Biochemist: The surface our 63-residue minibinder covers, on a Pseudomonas monooxygenase protein, centers on a helix and the exposed strand edge beside it.

Target sequence: MTSFVYMNLQDTDYARSIVEAIVQDNPNVAIEHQPSMIRIEAQGRLEIHRETVEALTGSPWDIQEMLMYVITLGGNVVEEDDSFSLYWNN

Starting binder: RPNFIPPYIKAVGENAEEFLERLRKAMKEKLKEEQESEEPSEEIIEMYKAVIRAIEEELKEMQ

This is the structural model for those sequences.
């Protein structure tokens, strides 16, 4: 049984661009818009890729700036130069 | 630019504490850079401070 990883972002224009990149690269992701936030859920693993984000936003991706918009997250975090990932080891 | 100051952050995971400590450090560096910039924005400074406080509160609950 695989647990869901998740990330809740403040609902801003920036966060919506991140969500587009996530949907493009994670075919099984679930997106739920709630008051003032966007919940992003995936089974076992979620990957956010710099190339996709920058193609959609037209600007350099600052992962730490994205993380300012995070309200909650669940999963083991992996930060790399070209990606941000959440996963569970099961 | 963000126009919302988050009231809290929650992180769940096997490396959540380590992640929050790295994020806190990064936010403190961003705060210092803004405070020392040529035209500091009070709105941005308060945003970084609020994010740092939220991180510190979550770290306190984990420790």
């Amino acid at each position: 049984m695989t647990s869901f990883v998740y990330m809740n972002l403040q609902d801003t224009d920036y966060a919506r661009s991140i969500v587009e990149a996530i949907v493009q690269d994670n075919p099984n992701v679930a997106i739920e818009h709630q008051p003032s936030m966007i919940r992003i859920e995936a089974q076992g693993r979620l990957e956010i890729h710099r190339e996709t984000v920058e193609a959609l936003t037209g600007s350099p991706w600052d992962i730490q700036e994205m993380l300012m918009y995070v309200i909650t997250l669940g999963g083991n975090v992996v930060e790399e130069d070209d990606s941000f990932s959440l996963y569970w080891n099961n | 630019r963000p126009n919302f100051i988050p009231p809290y952050i929650k992180a769940v995971g096997e490396n959540a504490e380590e992640f929050l400590e790295r994020l806190r450090k990064a936010m403190k560096e961003k705060l210092k850079e803004e405070q020392e910039s040529e035209e500091p924005s009070e709105e941005i400074i308060e945003m970084y401070k609020a994010v740092i406080r939220a991180i510190e509160e979550e770290l306190k609950e984990m420790q």

Structural biologist: The structures are modeled, and every effect on binding is an estimate untested by experiment. Each candidate carries substitutions in the binder and is compared with the parent, the best design so far.

Biochemist: F4 rests on target Q10, while K10 pairs its backbone with target I71 and L73 and leans on T72. Before I order F4P with K10F, do they hurt binding?

Structural biologist: Yes, predicted binding suffers badly. No reliable pose emerges, so contacts cannot explain why.

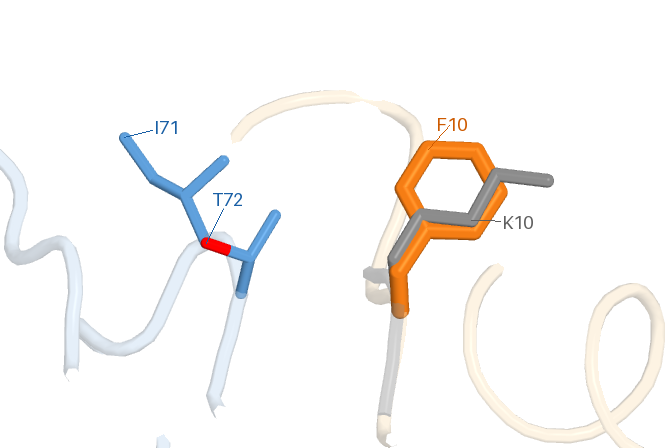
K10F beside target I71 and T72, with the old side chain gray, the new orange and target residues blue. These views use one predicted model apiece and draw its polar contacts as dashes; the description keeps to bonds found in a majority of the models.

Biochemist: Y8 touches target I71, V12 pairs with target L73 and G75, and A26 meets target Q64. Is Y8T, V12T and A26G better, worse or the same?

Structural biologist: Worse, by prediction. T12 adds hydrogen bonds to target Y6 and L73, but T8 and G26 only graze their partners. Lost packing probably outweighs the new bonds.

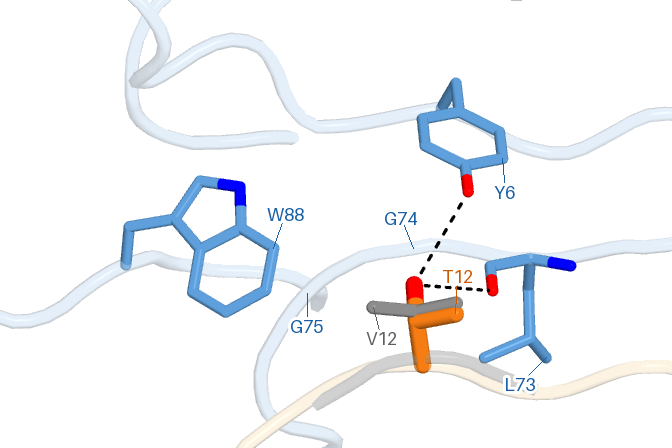
V12T among target Y6, L73, G75 and W88.

Biochemist: Loop residue E14 hydrogen-bonds to target N76, and helical M27 contacts target Q64 and M68. Do V12P, E14L and M27F gain affinity?

Structural biologist: No, predicted affinity falls sharply, with no dependable pose. Proline lacks the amide hydrogen used in strand pairing, making V12P one suspect.

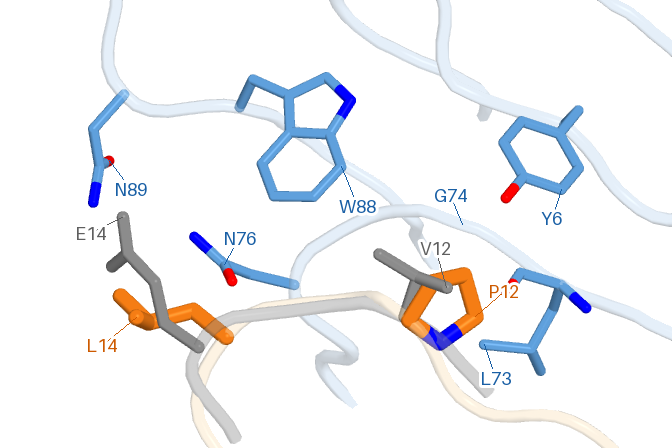
V12P and E14L, overlaid on the parent's pose, near target L73 and N76.

Biochemist: Do K10A and E14Q, at the contacts with target T72 and N76, hurt binding?

Structural biologist: Yes, greatly, in the model. Q14 still bonds to target N76, but A10 loses target T72 and Y8 loses target I71. Backbone pairing survives, so it may need side-chain packing around it.

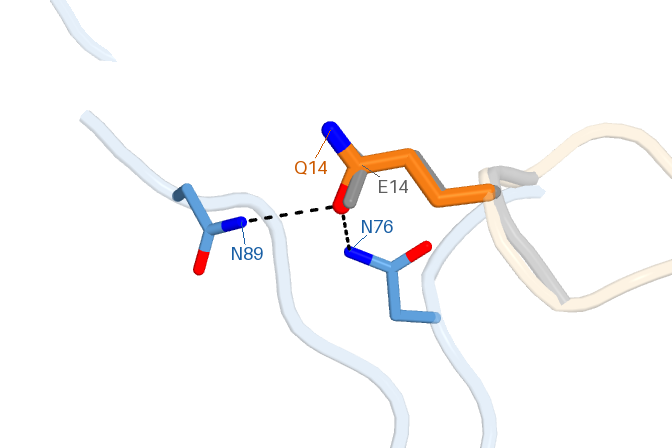
E14Q beside target N76 and N89.

Biochemist: N15 bonds to target V77's backbone, and K30 forms a salt bridge with target D62. How does N15Y with K30N compare?

Structural biologist: It is predicted to be worse. The pose changes, with Y15 lacking a steady partner and N30 bonding to target M68's backbone. The original polar contacts may help position the binder.

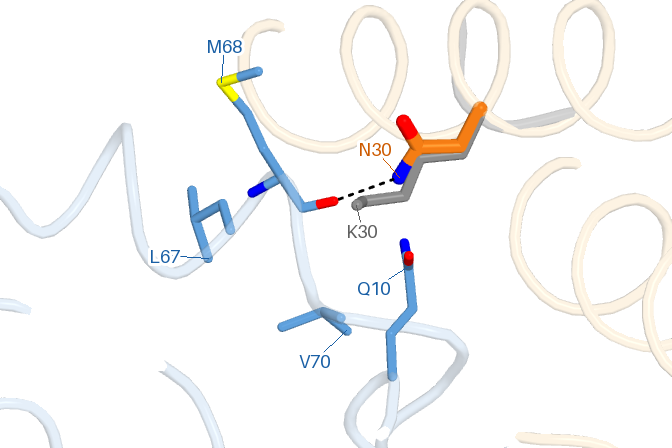
K30N near target L67 and M68, with the parent overlaid on the new pose.

Biochemist: Loop residue P6 has no steady contact, and I9 grazes target V70 and I71. Do P6S, I9Y and E14F, which replaces target N76's partner, raise affinity?

Structural biologist: No, expected affinity drops steeply. Without a trustworthy pose, the cause stays open.

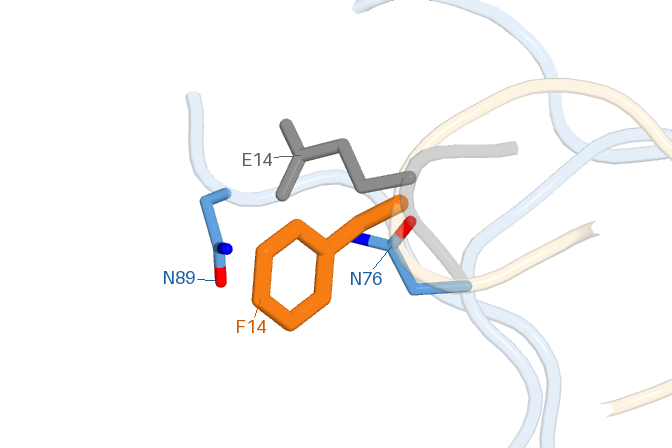
E14F, overlaid on the parent's pose, near target N76 and N89.

Biochemist: F19, on the first helix, nestles against target L67, L73 and V77. Does F19Y hurt, combined with the shortening substitution E14D?

Structural biologist: Yes, modeled binding suffers severely, and the pose is uncertain. A hydroxyl may suit that greasy patch poorly, or aspartate may fall short of target N76.

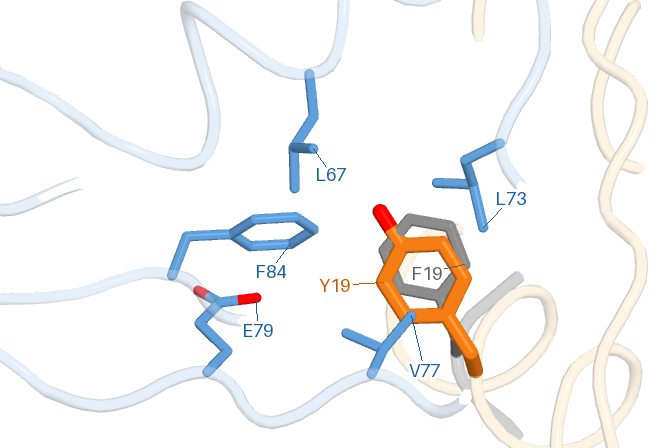
F19Y among target L67, L73, V77 and F84.

Biochemist: I5 has no steady contact, V12 pairs with the target strand, and L23 touches target L67. Is I5P, V12I and L23Y better or worse?

Structural biologist: Better, by prediction, and it becomes the parent. Y23 still touches target L67 and adds hydrogen bonds to the backbone of L67 and M68. I12 keeps the pairing, and P5 grazes target Q10. Tyrosine's mix of packing and bonding is a plausible cause, though no substitution is isolated.

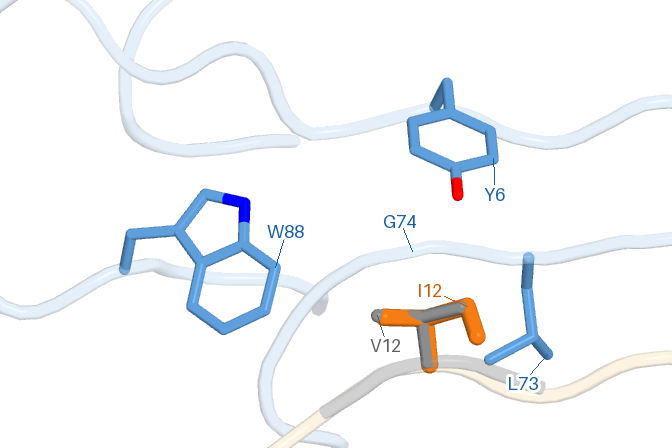
V12I among target Y6, L73, G74 and W88.

Biochemist: Y8 lies against target I71, and A11 against target L73. Do Y8H and A11G gain affinity?

Structural biologist: No, computed affinity is much lower, with no reliable pose. Glycine removes a contacting methyl group and may loosen the strand, though histidine could contribute.

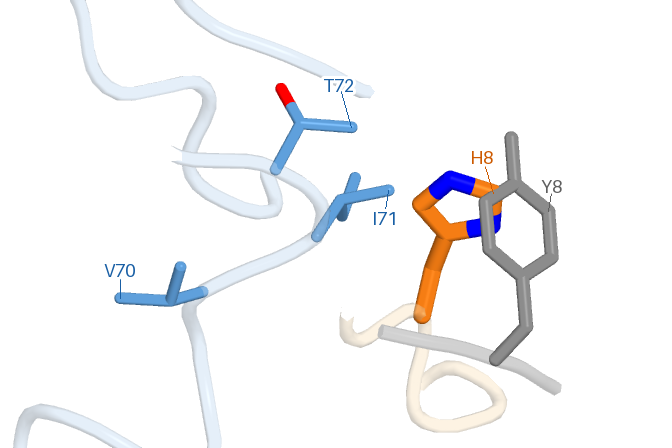
Y8H, overlaid on the parent's pose, near target V70, I71 and T72.

Biochemist: F4 now grazes target Q10, Y8 covers target I71, and I12 pairs with the target strand. Before I order F4E, Y8M and I12E, do they hurt?

Structural biologist: Yes, predicted binding suffers greatly. E4 disengages and K10 loses target T72, although M8 holds target I71 and F19 gains target F84. E12 bonds to target Y6, as T12 did, hinting that this bond is a poor trade for a nonpolar side chain.

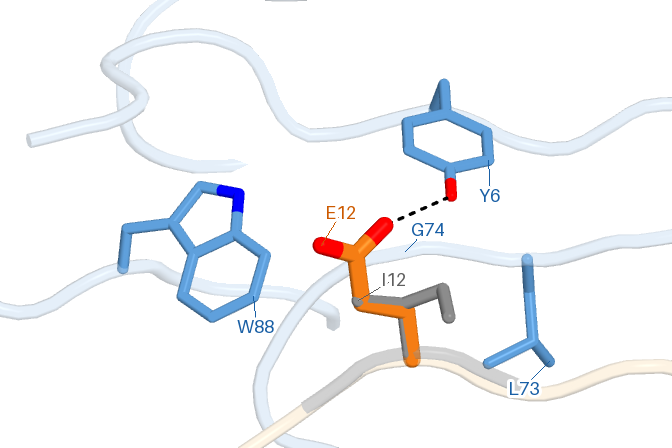
I12E among target Y6, L73, G74 and W88.

Biochemist: K10 leans on target T72, and helical R22 only brushes target E79. How does K10R with R22I compare?

Structural biologist: Worse, in the model. R10 keeps lysine's contacts and P6 gains target Q10, while I22 has no steady partner. Removing a positive charge near target E79 may matter, but the contacts explain little.

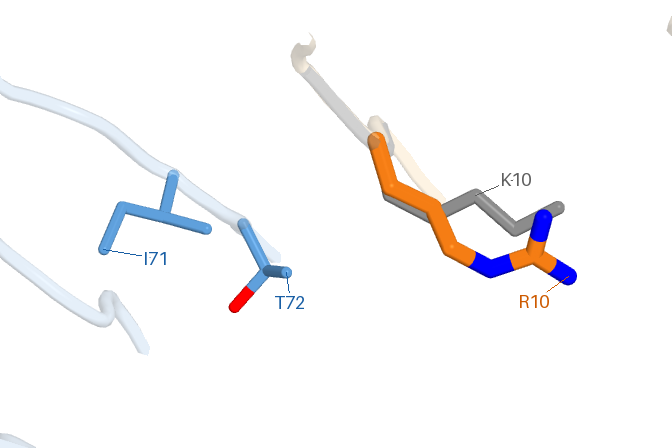
K10R beside target I71 and T72.

Biochemist: R1 has no steady contact, and M47, on the second helix, touches target M68. Do R1P and M47Q improve affinity?

Structural biologist: Yes, predicted affinity improves, and both carry forward. P1 stays free and Q47 only grazes target M68, but F4 now settles on target M68 and Y69, and P6 on target Q10. The benefit may come indirectly, from a better-seated N-terminal loop.

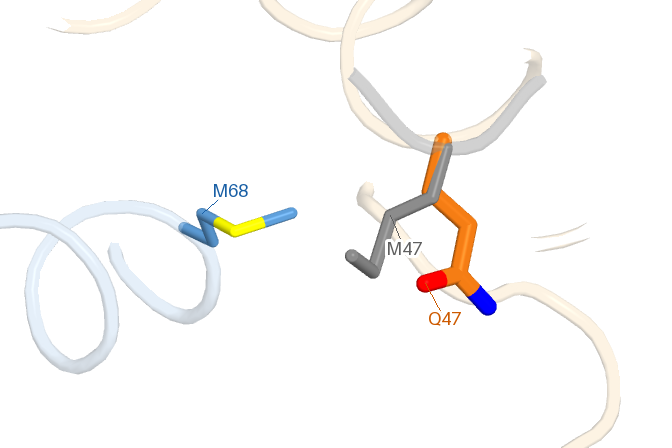
M47Q beside target M68.

Biochemist: M27 rests on target M68, while E46, on the second helix, has no steady partner. Do M27I and E46R hurt?

Structural biologist: No, they are predicted to help, giving a new parent. I27 keeps the nonpolar contact with target M68, R46 stays free, and I9 gains target V70. Packing may be subtly improved, but neither substitution can take sole credit.

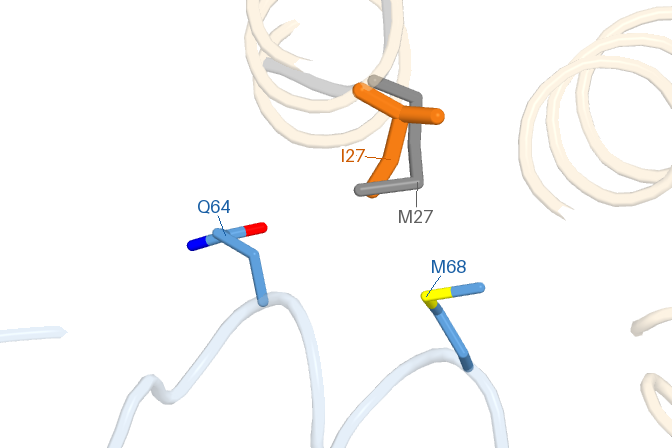
M27I beside target Q64 and M68.

Biochemist: F4 covers target M68 and Y69, P6 meets target Q10 and I71, and K10 touches target T72. Is F4D, P6D and K10G better or worse?

Structural biologist: Far worse, by prediction. Both aspartates disengage, G10 keeps only backbone pairing, N3 loses its bond to target Q10, and I9 leaves target V70. Charges probably suit this largely nonpolar surface poorly.

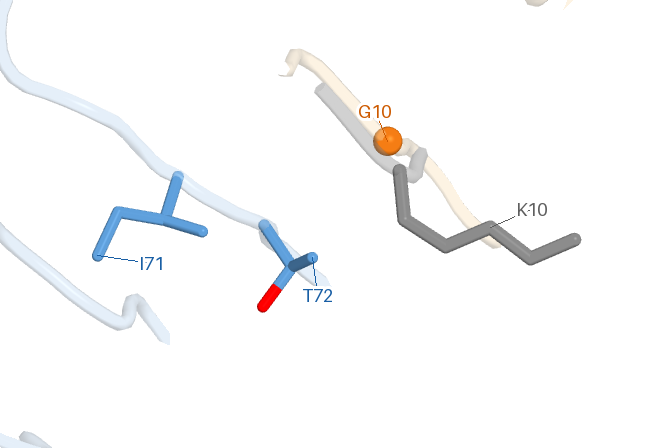
K10G beside target I71 and T72.

Biochemist: I12 pairs with the target strand, and Y23 bonds to target L67 and M68. Do I12L and Y23S gain affinity?

Structural biologist: No, modeled affinity falls sharply. L12 still pairs, but S23 merely brushes target Q64 and L67. F4 loses its packing and E14 a bond to target N76. Serine is probably too short to place its hydroxyl where tyrosine does.

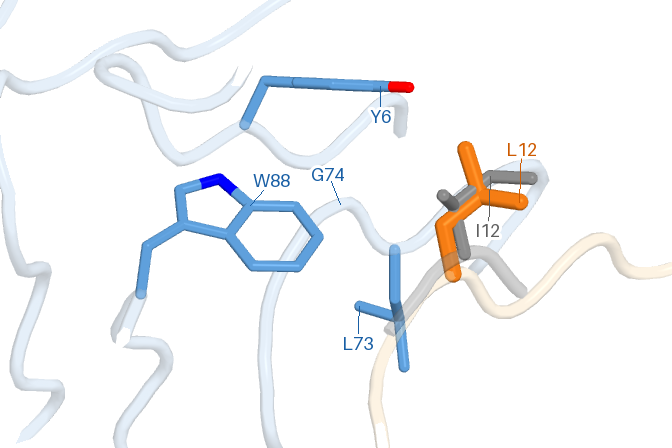
I12L among target Y6, L73, G74 and W88.

Biochemist: F19 touches target L67, L73, V77 and F84, and A26 meets target Q64. Do F19Y and A26T hurt, together with I12A in the paired strand?

Structural biologist: Yes, predicted binding suffers badly. A12 and T26 keep their contacts, but Y19 loses target L73 and I9 loses target V70. Both candidates with F19Y fare poorly, suggesting an unwelcome hydroxyl, though neither isolates it.

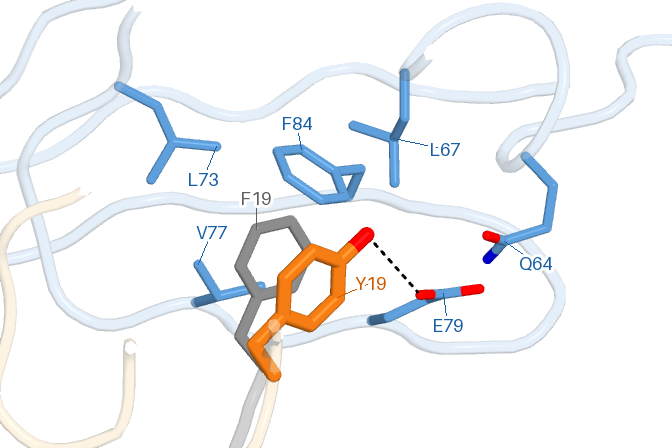
F19Y among target L67, L73, V77 and F84.

Biochemist: P5 grazes target Q10 and M68, and E14 bonds to target N76 and N89. How does P5R with E14N compare?

Structural biologist: Much worse, in the model. R5 gains packing and a hydrogen bond with target M68, but N14 loses glutamate's side-chain bonds, and binder N3, F4 and I9 lose contacts. Shorter reach and a disturbed loop could both contribute.

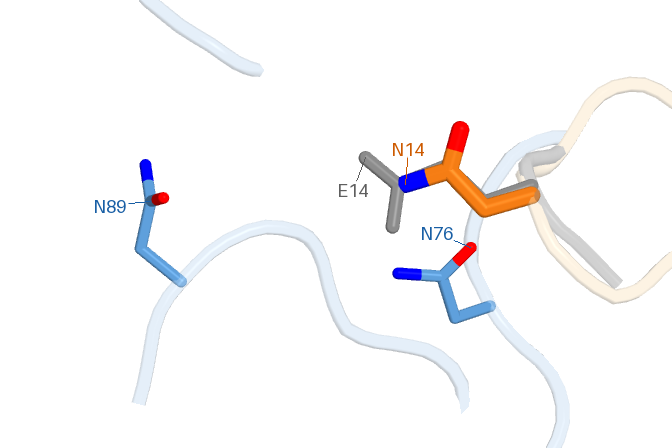
E14N beside target N76 and N89.

Biochemist: Which design comes out best overall?

Structural biologist: The one carrying R1P, I5P, V12I, L23Y, M27I, E46R and M47Q. It is predicted to bind far better than the start, with a confidently modeled interface.

Final binder: PPNFPPPYIKAIGENAEEFLERYRKAIKEKLKEEQESEEPSEEIIRQYKAVIRAIEEELKEMQ

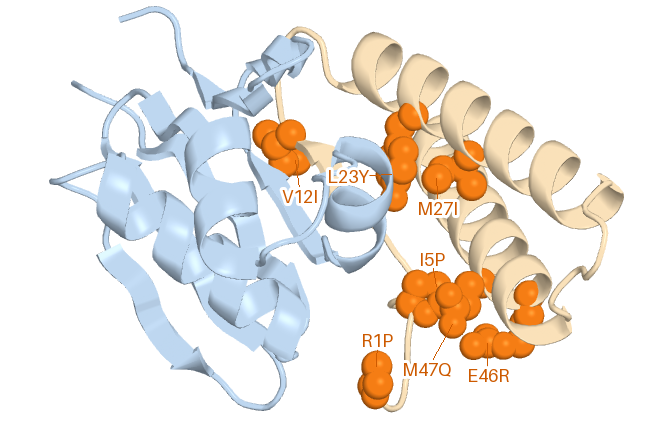
The final complex, with the target pale blue, the binder pale orange and side chains that differ from the start as orange spheres.

Biochemist: What does this target want from a binder?

Structural biologist: The predictions favor a binder strand at positions 10 to 12, paired with target I71, L73 and G75, with lysine at 10 reaching target T72 and a branched nonpolar residue at 12. Just beyond it, they favor a long glutamate at 14 for target N76 and N89, and asparagine at 15 for target V77's backbone.

On the binder's first helix, they favor phenylalanine at 19 in the hydrophobic patch, tyrosine at 23 reaching the target backbone, a nonpolar residue at 27 on target M68, and lysine at 30 near target D62 and E65. The rings of binder F4, P6 and Y8 add packing over target M68, Y69 and I71.

Because the substitutions come in groups, the cautions are inferences: avoid proline or glycine in the binder's strand, acids at 4 and 6, polar groups at 12 and 19, and shortened side chains at 10, 14 and 23.